The target is a formylglycine-generating enzyme family protein from Xanthomonas, or possibly one domain of it.

Target sequence: VAAPDFTLFCQATGRCTAQAAATPELARAPVRNISLTLARAYLRWLTIGSGGWRYRLPSDAEWLHAAQAASNWRQAEDSNCVPPNASAGDAARAPVSARGRDANPWGLINLTGNVWEWVSTGTGVQARGGSFSSYWSDCTVQASRADNGSAQPDVGLRVLRELP

Starting binder sequence: MIKILLFVQGDYVVIILLKDDGSAAKARLPRDSSKEEARAIMLKTLKEHVGTIFTEEEIKEFEEL

Predicted complex (target, then binder):
Amino acid sequence: VAAPDFTLFCQATGRCTAQAAATPELARAPVRNISLTLARAYLRWLTIGSGGWRYRLPSDAEWLHAAQAASNWRQAEDSNCVPPNASAGDAARAPVSARGRDANPWGLINLTGNVWEWVSTGTGVQARGGSFSSYWSDCTVQASRADNGSAQPDVGLRVLRELP
Amino acid sequence: MIKILLFVQGDYVVIILLKDDGSAAKARLPRDSSKEEARAIMLKTLKEHVGTIFTEEEIKEFEEL
Repeated sequence: VAAPDFTLFCQATGRCTAQAAATPELARAPVRNISLTLARAYLRWLTIGSGGWRYRLPSDAEWLHAAQAASNWRQAEDSNCVPPNASAGDAARAPVSARGRDANPWGLINLTGNVWEWVSTGTGVQARGGSFSSYWSDCTVQASRADNGSAQPDVGLRVLRELP
Repeated sequence: MIKILLFVQGDYVVIILLKDDGSAAKARLPRDSSKEEARAIMLKTLKEHVGTIFTEEEIKEFEEL
């Protein structure tokens, strides 16, 4: 979910304040620093306003299956992760706008790196794919982390749309 | 049985028509497409893969939704 798309929800409902882009080239960077409670409110808002679509988090299995794309794909070459030889404090790290060059075989972009993405595990969540703070070797489709749904600077979400 | 996954990706939606054995067909549609347009693209994609990924029975089941 890009930050501008989430901003529409904030403006319409008053439940949050807009996230400002640091520069114009970051204008489509993913939303972050939101709680799971707020993210679920966003999904309900999308569902109500869609004229018959339902929006939810992917399950862990759905995310992983789509990321693997019936292939041996593991990581985008342009993944926004910590490079193997970088010092952790060399520069401020942040998410970037989505890039189309290194999509997986099914056309999904930024699955690895940039921000962790919540996946449903029943009533709770896990985080998938790694983030801009993840070490390069851990920034793969297999990356998984326990998560309590708190607002974090490197966690966002990807949405599924369903026909009811 | 066919599972339908619709991933929103910027200005388009990635459609994944997924079978239990992990085989899948994929398509794209504009994000602002209607439900009717989405169904038409899904049905076209299913018919393009009849006899390879999907069966005629599975396509009939989809049409009943």

All structures here were computer models, and every effect on binding was predicted from them, not measured.

The first design made the substitution Ser33Tyr in a binder loop, where the serine only grazed the target's Trp53. It came out behind the starting binder in the prediction. The tyrosine packed against the target's Trp53 and Arg161 and hydrogen-bonded to the arginine, but binder Val8 lost its backbone hydrogen bond to target Val159, and binder Arg31 lost its own to Arg161. Accommodating the ring probably cost more in backbone bonding than its new contacts repaid.

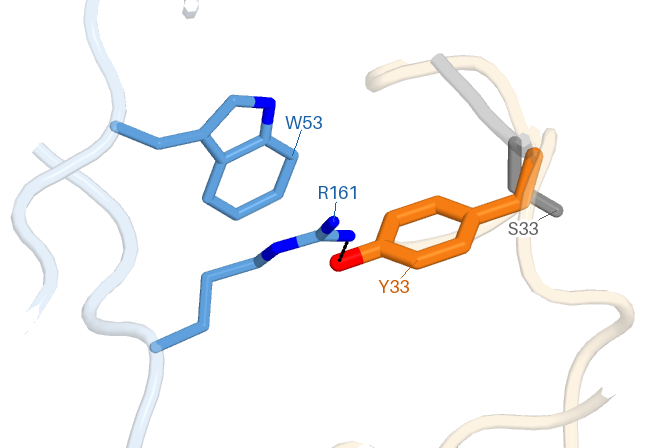
Ser33Tyr beside Trp53 and Arg161, with the old side chain in gray, the new one in orange and the target's residues in blue. Throughout, dashed lines are the polar contacts of just the one model drawn; the description keeps to bonds found in a majority of the models.

Leu6Gln changed a residue on the binder's first strand that lay against the target's Trp53 and Arg161 and paired with Arg161 backbone to backbone. This was a predicted gain, and it became the best design so far. Glutamine kept those interactions and added a hydrogen bond to Arg161. Binder Val8 and Val13 also picked up packing on the target, although Leu5 and Tyr12 each gave up a contact. A flexible, polar side chain may suit a place beside a charged arginine better than a forked hydrocarbon does.

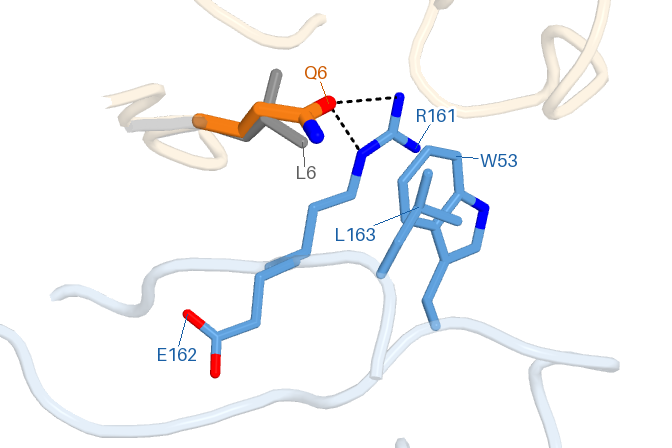
Leu6Gln with the target's Trp53, Arg161, Glu162 and Leu163.

With Gln6 carried forward, Leu29His altered a third-strand residue that made only glancing contact with target Arg161. The substitution was predicted to destabilize the complex. Histidine formed a hydrogen bond to Arg161, while binder Arg31 lost its backbone bond to that residue and Val8 came away from target Tyr55. As with Ser33Tyr, a new bond to the arginine seemed a poor exchange for existing ones.

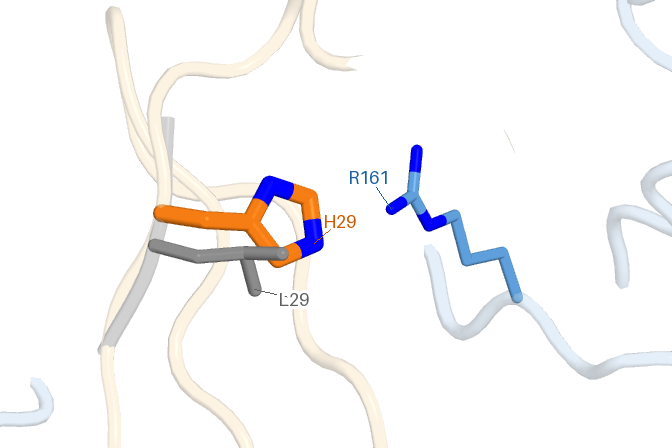
Leu29His next to the target's Arg161.

Also on the third strand, Ala24Glu replaced a methyl group resting on the target's Trp106. The prediction put it about level with the best design so far, and it was not kept. Glutamate stayed against Trp106 and reached target His65 with a hydrogen bond, while contacts shifted around binder Phe7, Val8 and Tyr12. The bond may have just paid for fitting a longer, charged group beside the ring.

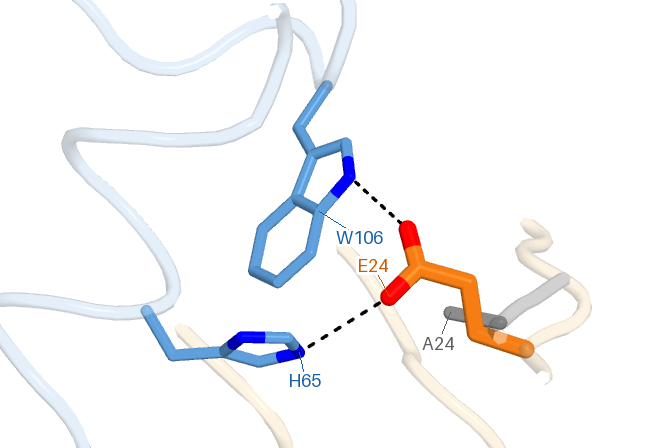
Ala24Glu with the target's His65 and Trp106.

Two positions along that strand, Lys26Ala shortened another side chain that packed against target Trp106. The design came out ahead in the prediction, so the best design so far now carried both Gln6 and Ala26. Alanine still touched the tryptophan. On the neighboring strand, binder Val14 gained contact with Trp106, and Tyr12 packed on target Gly107 and recovered a hydrogen bond to its backbone; Val8 and Ala38 lost some packing. Removing the long lysine probably let the binder's sheet settle more closely around this target loop.

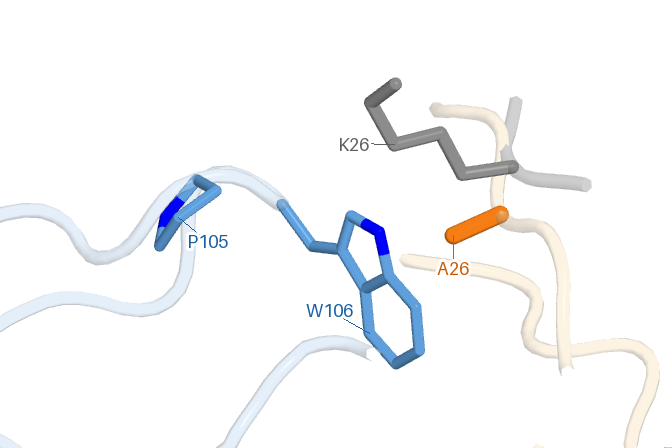
Lys26Ala beside the target's Pro105 and Trp106.

Ala24Ile put a branched hydrophobic residue in place of the other alanine lying on target Trp106. The result was a predicted loss against the best design so far. Isoleucine touched the same tryptophan and found no further partner. The contacts gave no clear cause, though its bulk may have been awkward here without a polar bond like glutamate's to compensate.

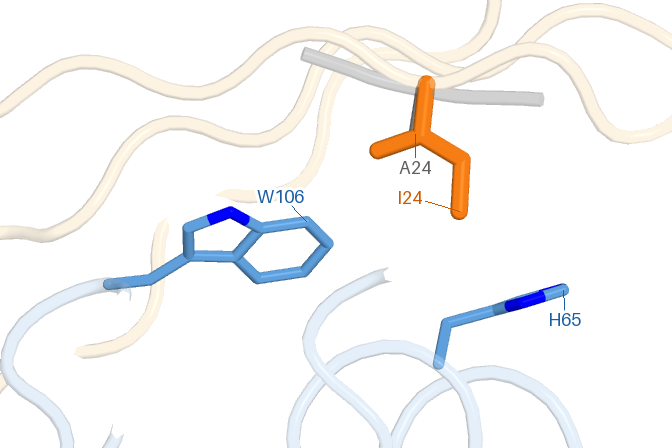
Ala24Ile near the target's His65 and Trp106.

The next design carried Gln9Val, on the first strand. The glutamine had packed against the target's Leu108 and Ile109, with hydrogen bonds to Arg158 and to the Ile109 backbone. This design fell behind in the prediction. Valine retained only the packing on Ile109. Being short and nonpolar, it could replace neither the glutamine's reach nor its hydrogen bonds, which likely explained the loss.

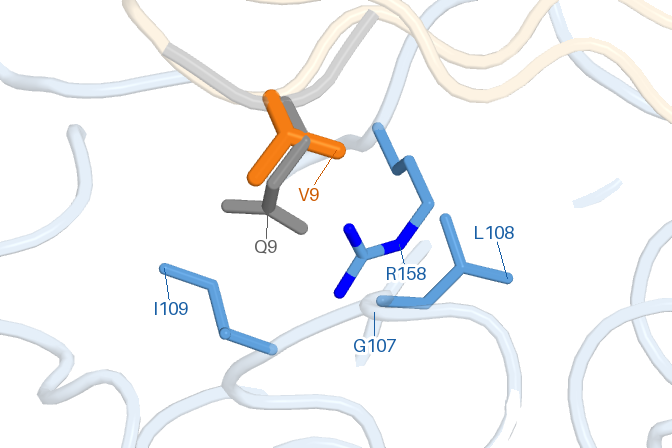
Gln9Val among the target's Gly107, Leu108, Ile109 and Arg158.

Gln6Met revisited the binder glutamine that packed on target Trp53 and Arg161 and bonded to the arginine through both backbone and side chain. Predicted binding was essentially unchanged, and Gln6 stayed. Methionine preserved the packing and backbone pairing, lacked the extra hydrogen bond and reached target Glu162. Binder Val8 and Val13 left Arg161, while Arg31 made a salt bridge with target Asp5. The glutamine's side-chain bond therefore looked replaceable, and the slim, flexible shape shared by the two residues may have mattered more.

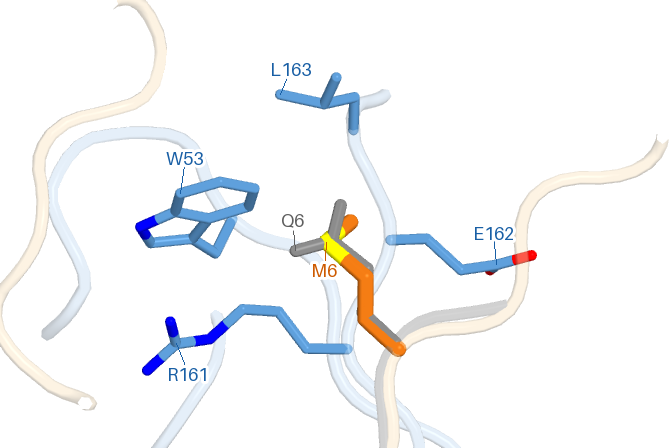
Gln6Met with the target's Trp53, Arg161, Glu162 and Leu163.

Val8Thr exchanged a methyl for a hydroxyl on the first strand, where valine packed against the target's Val159 and Arg161 and made a backbone hydrogen bond with Val159. The model predicted a less stable complex. Threonine still touched Val159, but both the backbone bond and the Arg161 contact disappeared. Despite its similar shape, a polar residue apparently sat less well on this hydrophobic spot and loosened the strand pairing.

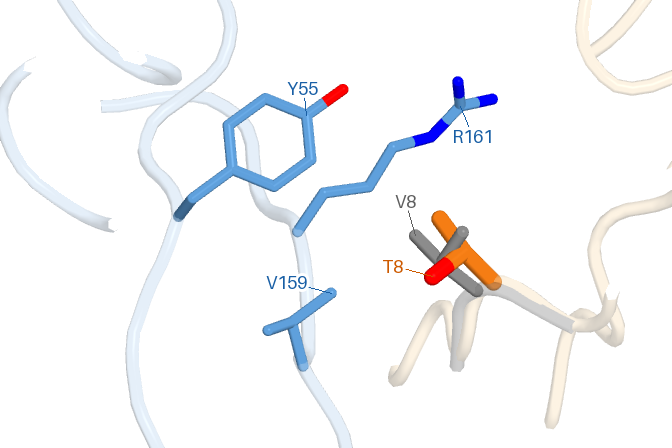
Val8Thr near the target's Tyr55, Val159 and Arg161.

Gly22Leu added a side chain at a third-strand position that had no consistent contact with the target. It brought neither a predicted gain nor a predicted loss, and was not retained. Leucine found no lasting partner either, suggesting that the position lay outside the working interface.

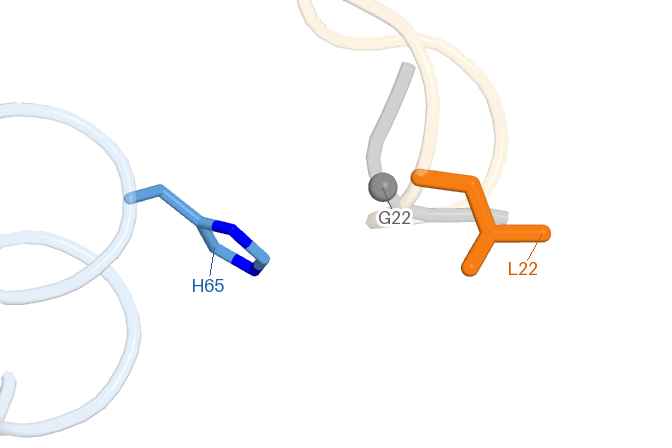
Gly22Leu with the target's His65.

Ala24Leu again enlarged the binder alanine that rested on target Trp106. In the prediction it came out behind the best design so far. Leucine kept the tryptophan contact, and binder Val14 newly touched target Gly107, so no lost contact accounted for the result. Taken with isoleucine and glutamate, it suggested that extra size was a liability here unless a polar interaction offset it.

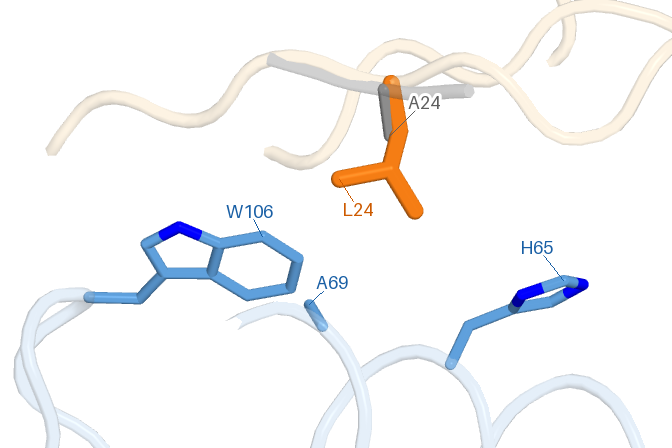
Ala24Leu near the target's His65, Ala69 and Trp106.

On the first strand, Leu5Val shortened a side chain that packed against target Glu62. A predicted loss followed. Valine contacted target Leu160 instead, binder Phe7 gained a contact with target Trp63, and Val8 lost its packing on Arg161. The shorter residue probably could not span the gap to the helix bearing Glu62, and the rearranged packing did not make up for it.

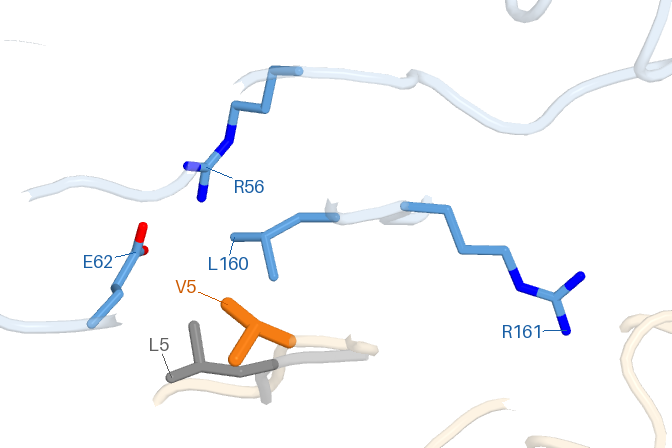
Leu5Val with the target's Arg56, Glu62, Leu160 and Arg161.

Val13Ile added a carbon to a second-strand residue lying against target Arg161. The prediction showed no real difference, so valine remained. Isoleucine held the same contact, while binder Val8 lost its packing on Arg161 and Arg31 formed the salt bridge with target Asp5. The larger residue seemed to redistribute contacts around the arginine without improving the overall fit.

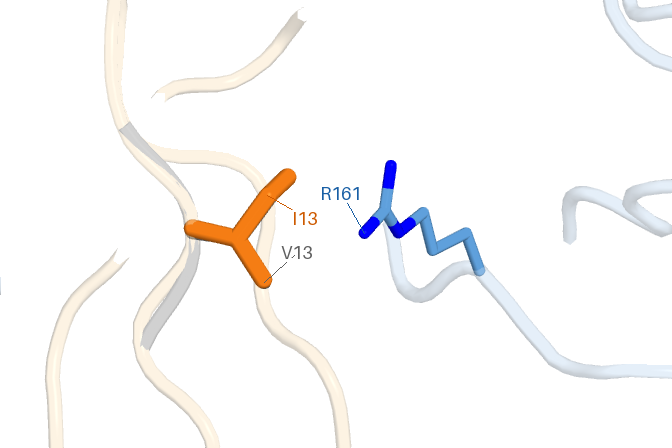
Val13Ile against the target's Arg161.

Ala26Ser added a hydroxyl to the third-strand alanine that sat on target Trp106. This design was predicted to bind about as well as the best design so far, which kept its alanine. Serine packed on the tryptophan in the same way and made no hydrogen bond to the target. Small size thus appeared more important here than a purely nonpolar surface.

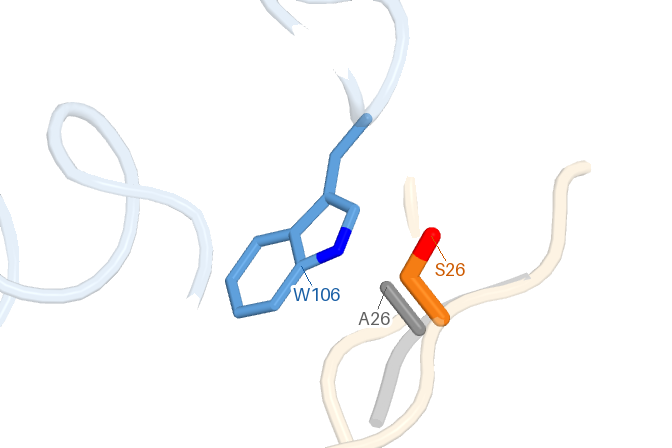
Ala26Ser against the target's Trp106.

Near the start of the first strand, Lys3Arg replaced a lysine that both packed against target Glu62 and formed a salt bridge with it. The substitution was neutral in the prediction and was not carried forward. Arginine maintained the salt bridge without the packing, which suggested that the positive charge was the useful feature and that either residue could supply it.

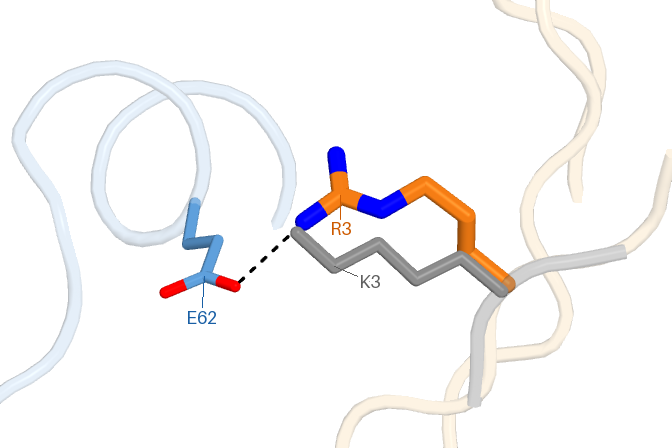
Lys3Arg with the target's Glu62.

Gln6Phe placed an aromatic ring where the binder's glutamine packed on target Trp53 and Arg161 and hydrogen-bonded to the latter. It was predicted to destabilize the complex. Phenylalanine kept the packing and backbone pairing but not the side-chain bond, and binder Val8 and Val13 lost touch with Arg161. Binder Leu5 gained target Leu160, and Arg31 gained Asp5. Methionine had given up the same contacts without penalty, so those losses alone did not explain the outcome. More likely, a rigid ring, like the original forked leucine, adapted less well to this site.

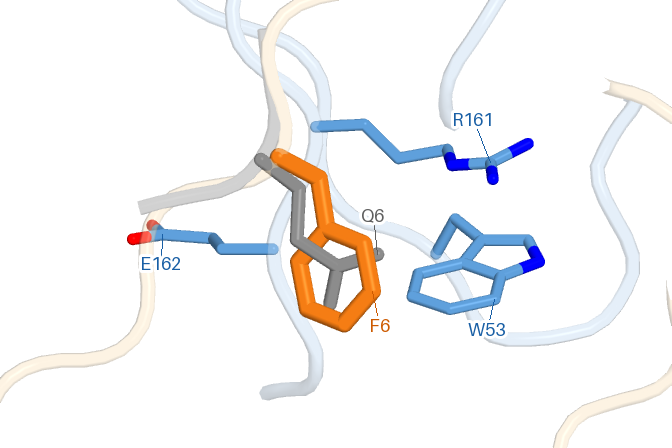
Gln6Phe with the target's Trp53, Arg161 and Glu162.

Ala26Leu restored bulk at the third-strand position where alanine touched target Trp106. The prediction placed it behind the best design so far. Leucine still met the tryptophan, but binder Val14 no longer did, and Tyr12 lost its packing and hydrogen bond with target Gly107. These were the very contacts that had appeared with Lys26Ala, and new ones from binder Val8, Gln9 and Arg31 did not compensate. The reversal supported the idea that a large residue here held the neighboring strand away from the target loop.

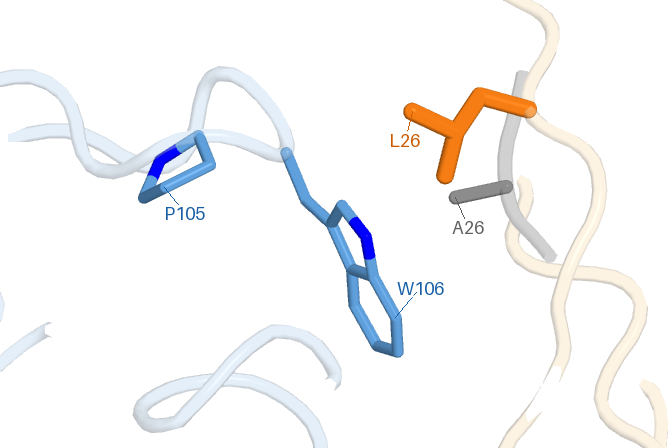
Ala26Leu beside the target's Pro105 and Trp106.

Leu5Trp greatly enlarged the first-strand residue that packed against target Glu62. This gave a predicted loss. Tryptophan touched both Glu62 and target His65, but binder Lys3 lost its salt bridge with Glu62, perhaps because the ring crowded the pair. With valine also disfavored, leucine appeared to be about the size this space accepted.

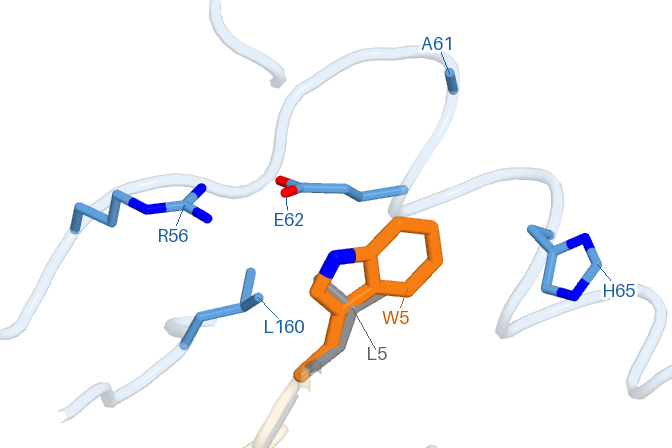
Leu5Trp among the target's Arg56, Ala61, Glu62, His65 and Leu160.

Arg31Tyr changed a binder loop residue whose steady link to the target was a backbone hydrogen bond to Arg161. Predicted stability stayed about the same, and the arginine was kept. Tyrosine preserved that bond and added another to target Tyr55. The backbone probably made the main contribution here, since neither the new bond nor the removal of the charge had an evident net effect.

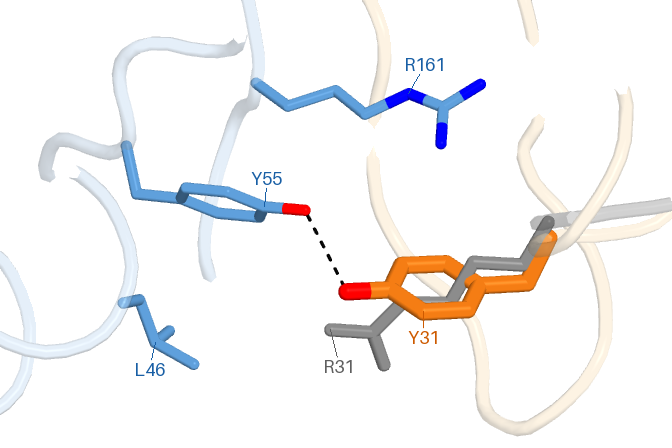
Arg31Tyr with the target's Leu46, Tyr55 and Arg161.

The best design overall was Leu6Gln/Lys26Ala. It came out far ahead of the starting binder in the prediction, and its interface was modelled with confidence.

Final binder sequence: MIKILQFVQGDYVVIILLKDDGSAAAARLPRDSSKEEARAIMLKTLKEHVGTIFTEEEIKEFEEL

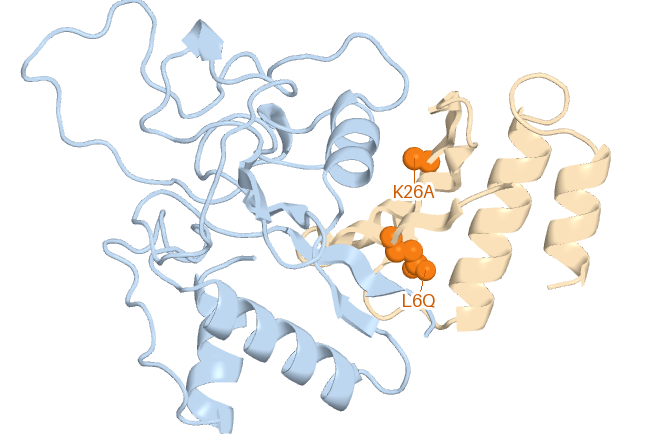
The final complex, with the target in pale blue, the binder in pale orange and the side chains that differ from the start as orange spheres.

The predictions favored a binder whose first strand paired with the target's strand, through backbone bonds from binder position 6 to Arg161 and from position 8 to Val159. Along it, they preferred a flexible glutamine or methionine at 6, valine over threonine at 8, and glutamine at 9, where it could bond to the target's Arg158 and Ile109 backbone. Facing target Glu62, lysine or arginine served at position 3, beside a medium-sized leucine at 5. Binder Phe7 sat among the target's Pro58, Glu62, Ala66, Leu108, Arg158 and Leu160 and looked like a central anchor, though it was never substituted.

Around target Trp106, the predictions favored small side chains: alanine or serine at binder position 26 and alanine at 24, where glutamate was also tolerated. These appeared to leave room for binder Val14 and Ile16 to pack on the tryptophan and for Tyr12 to reach Gly107. Positions 13, 22 and 31 accepted the substitutions tried without predicted benefit.

The changes to avoid, by these predictions, were bulky hydrophobic residues at 24 and 26, rings at 5 and 6, and valine at 5 or 9. New hydrogen bonds to target Arg161 from positions 29 and 33 were also disfavored, as they came at the expense of backbone bonds already in place.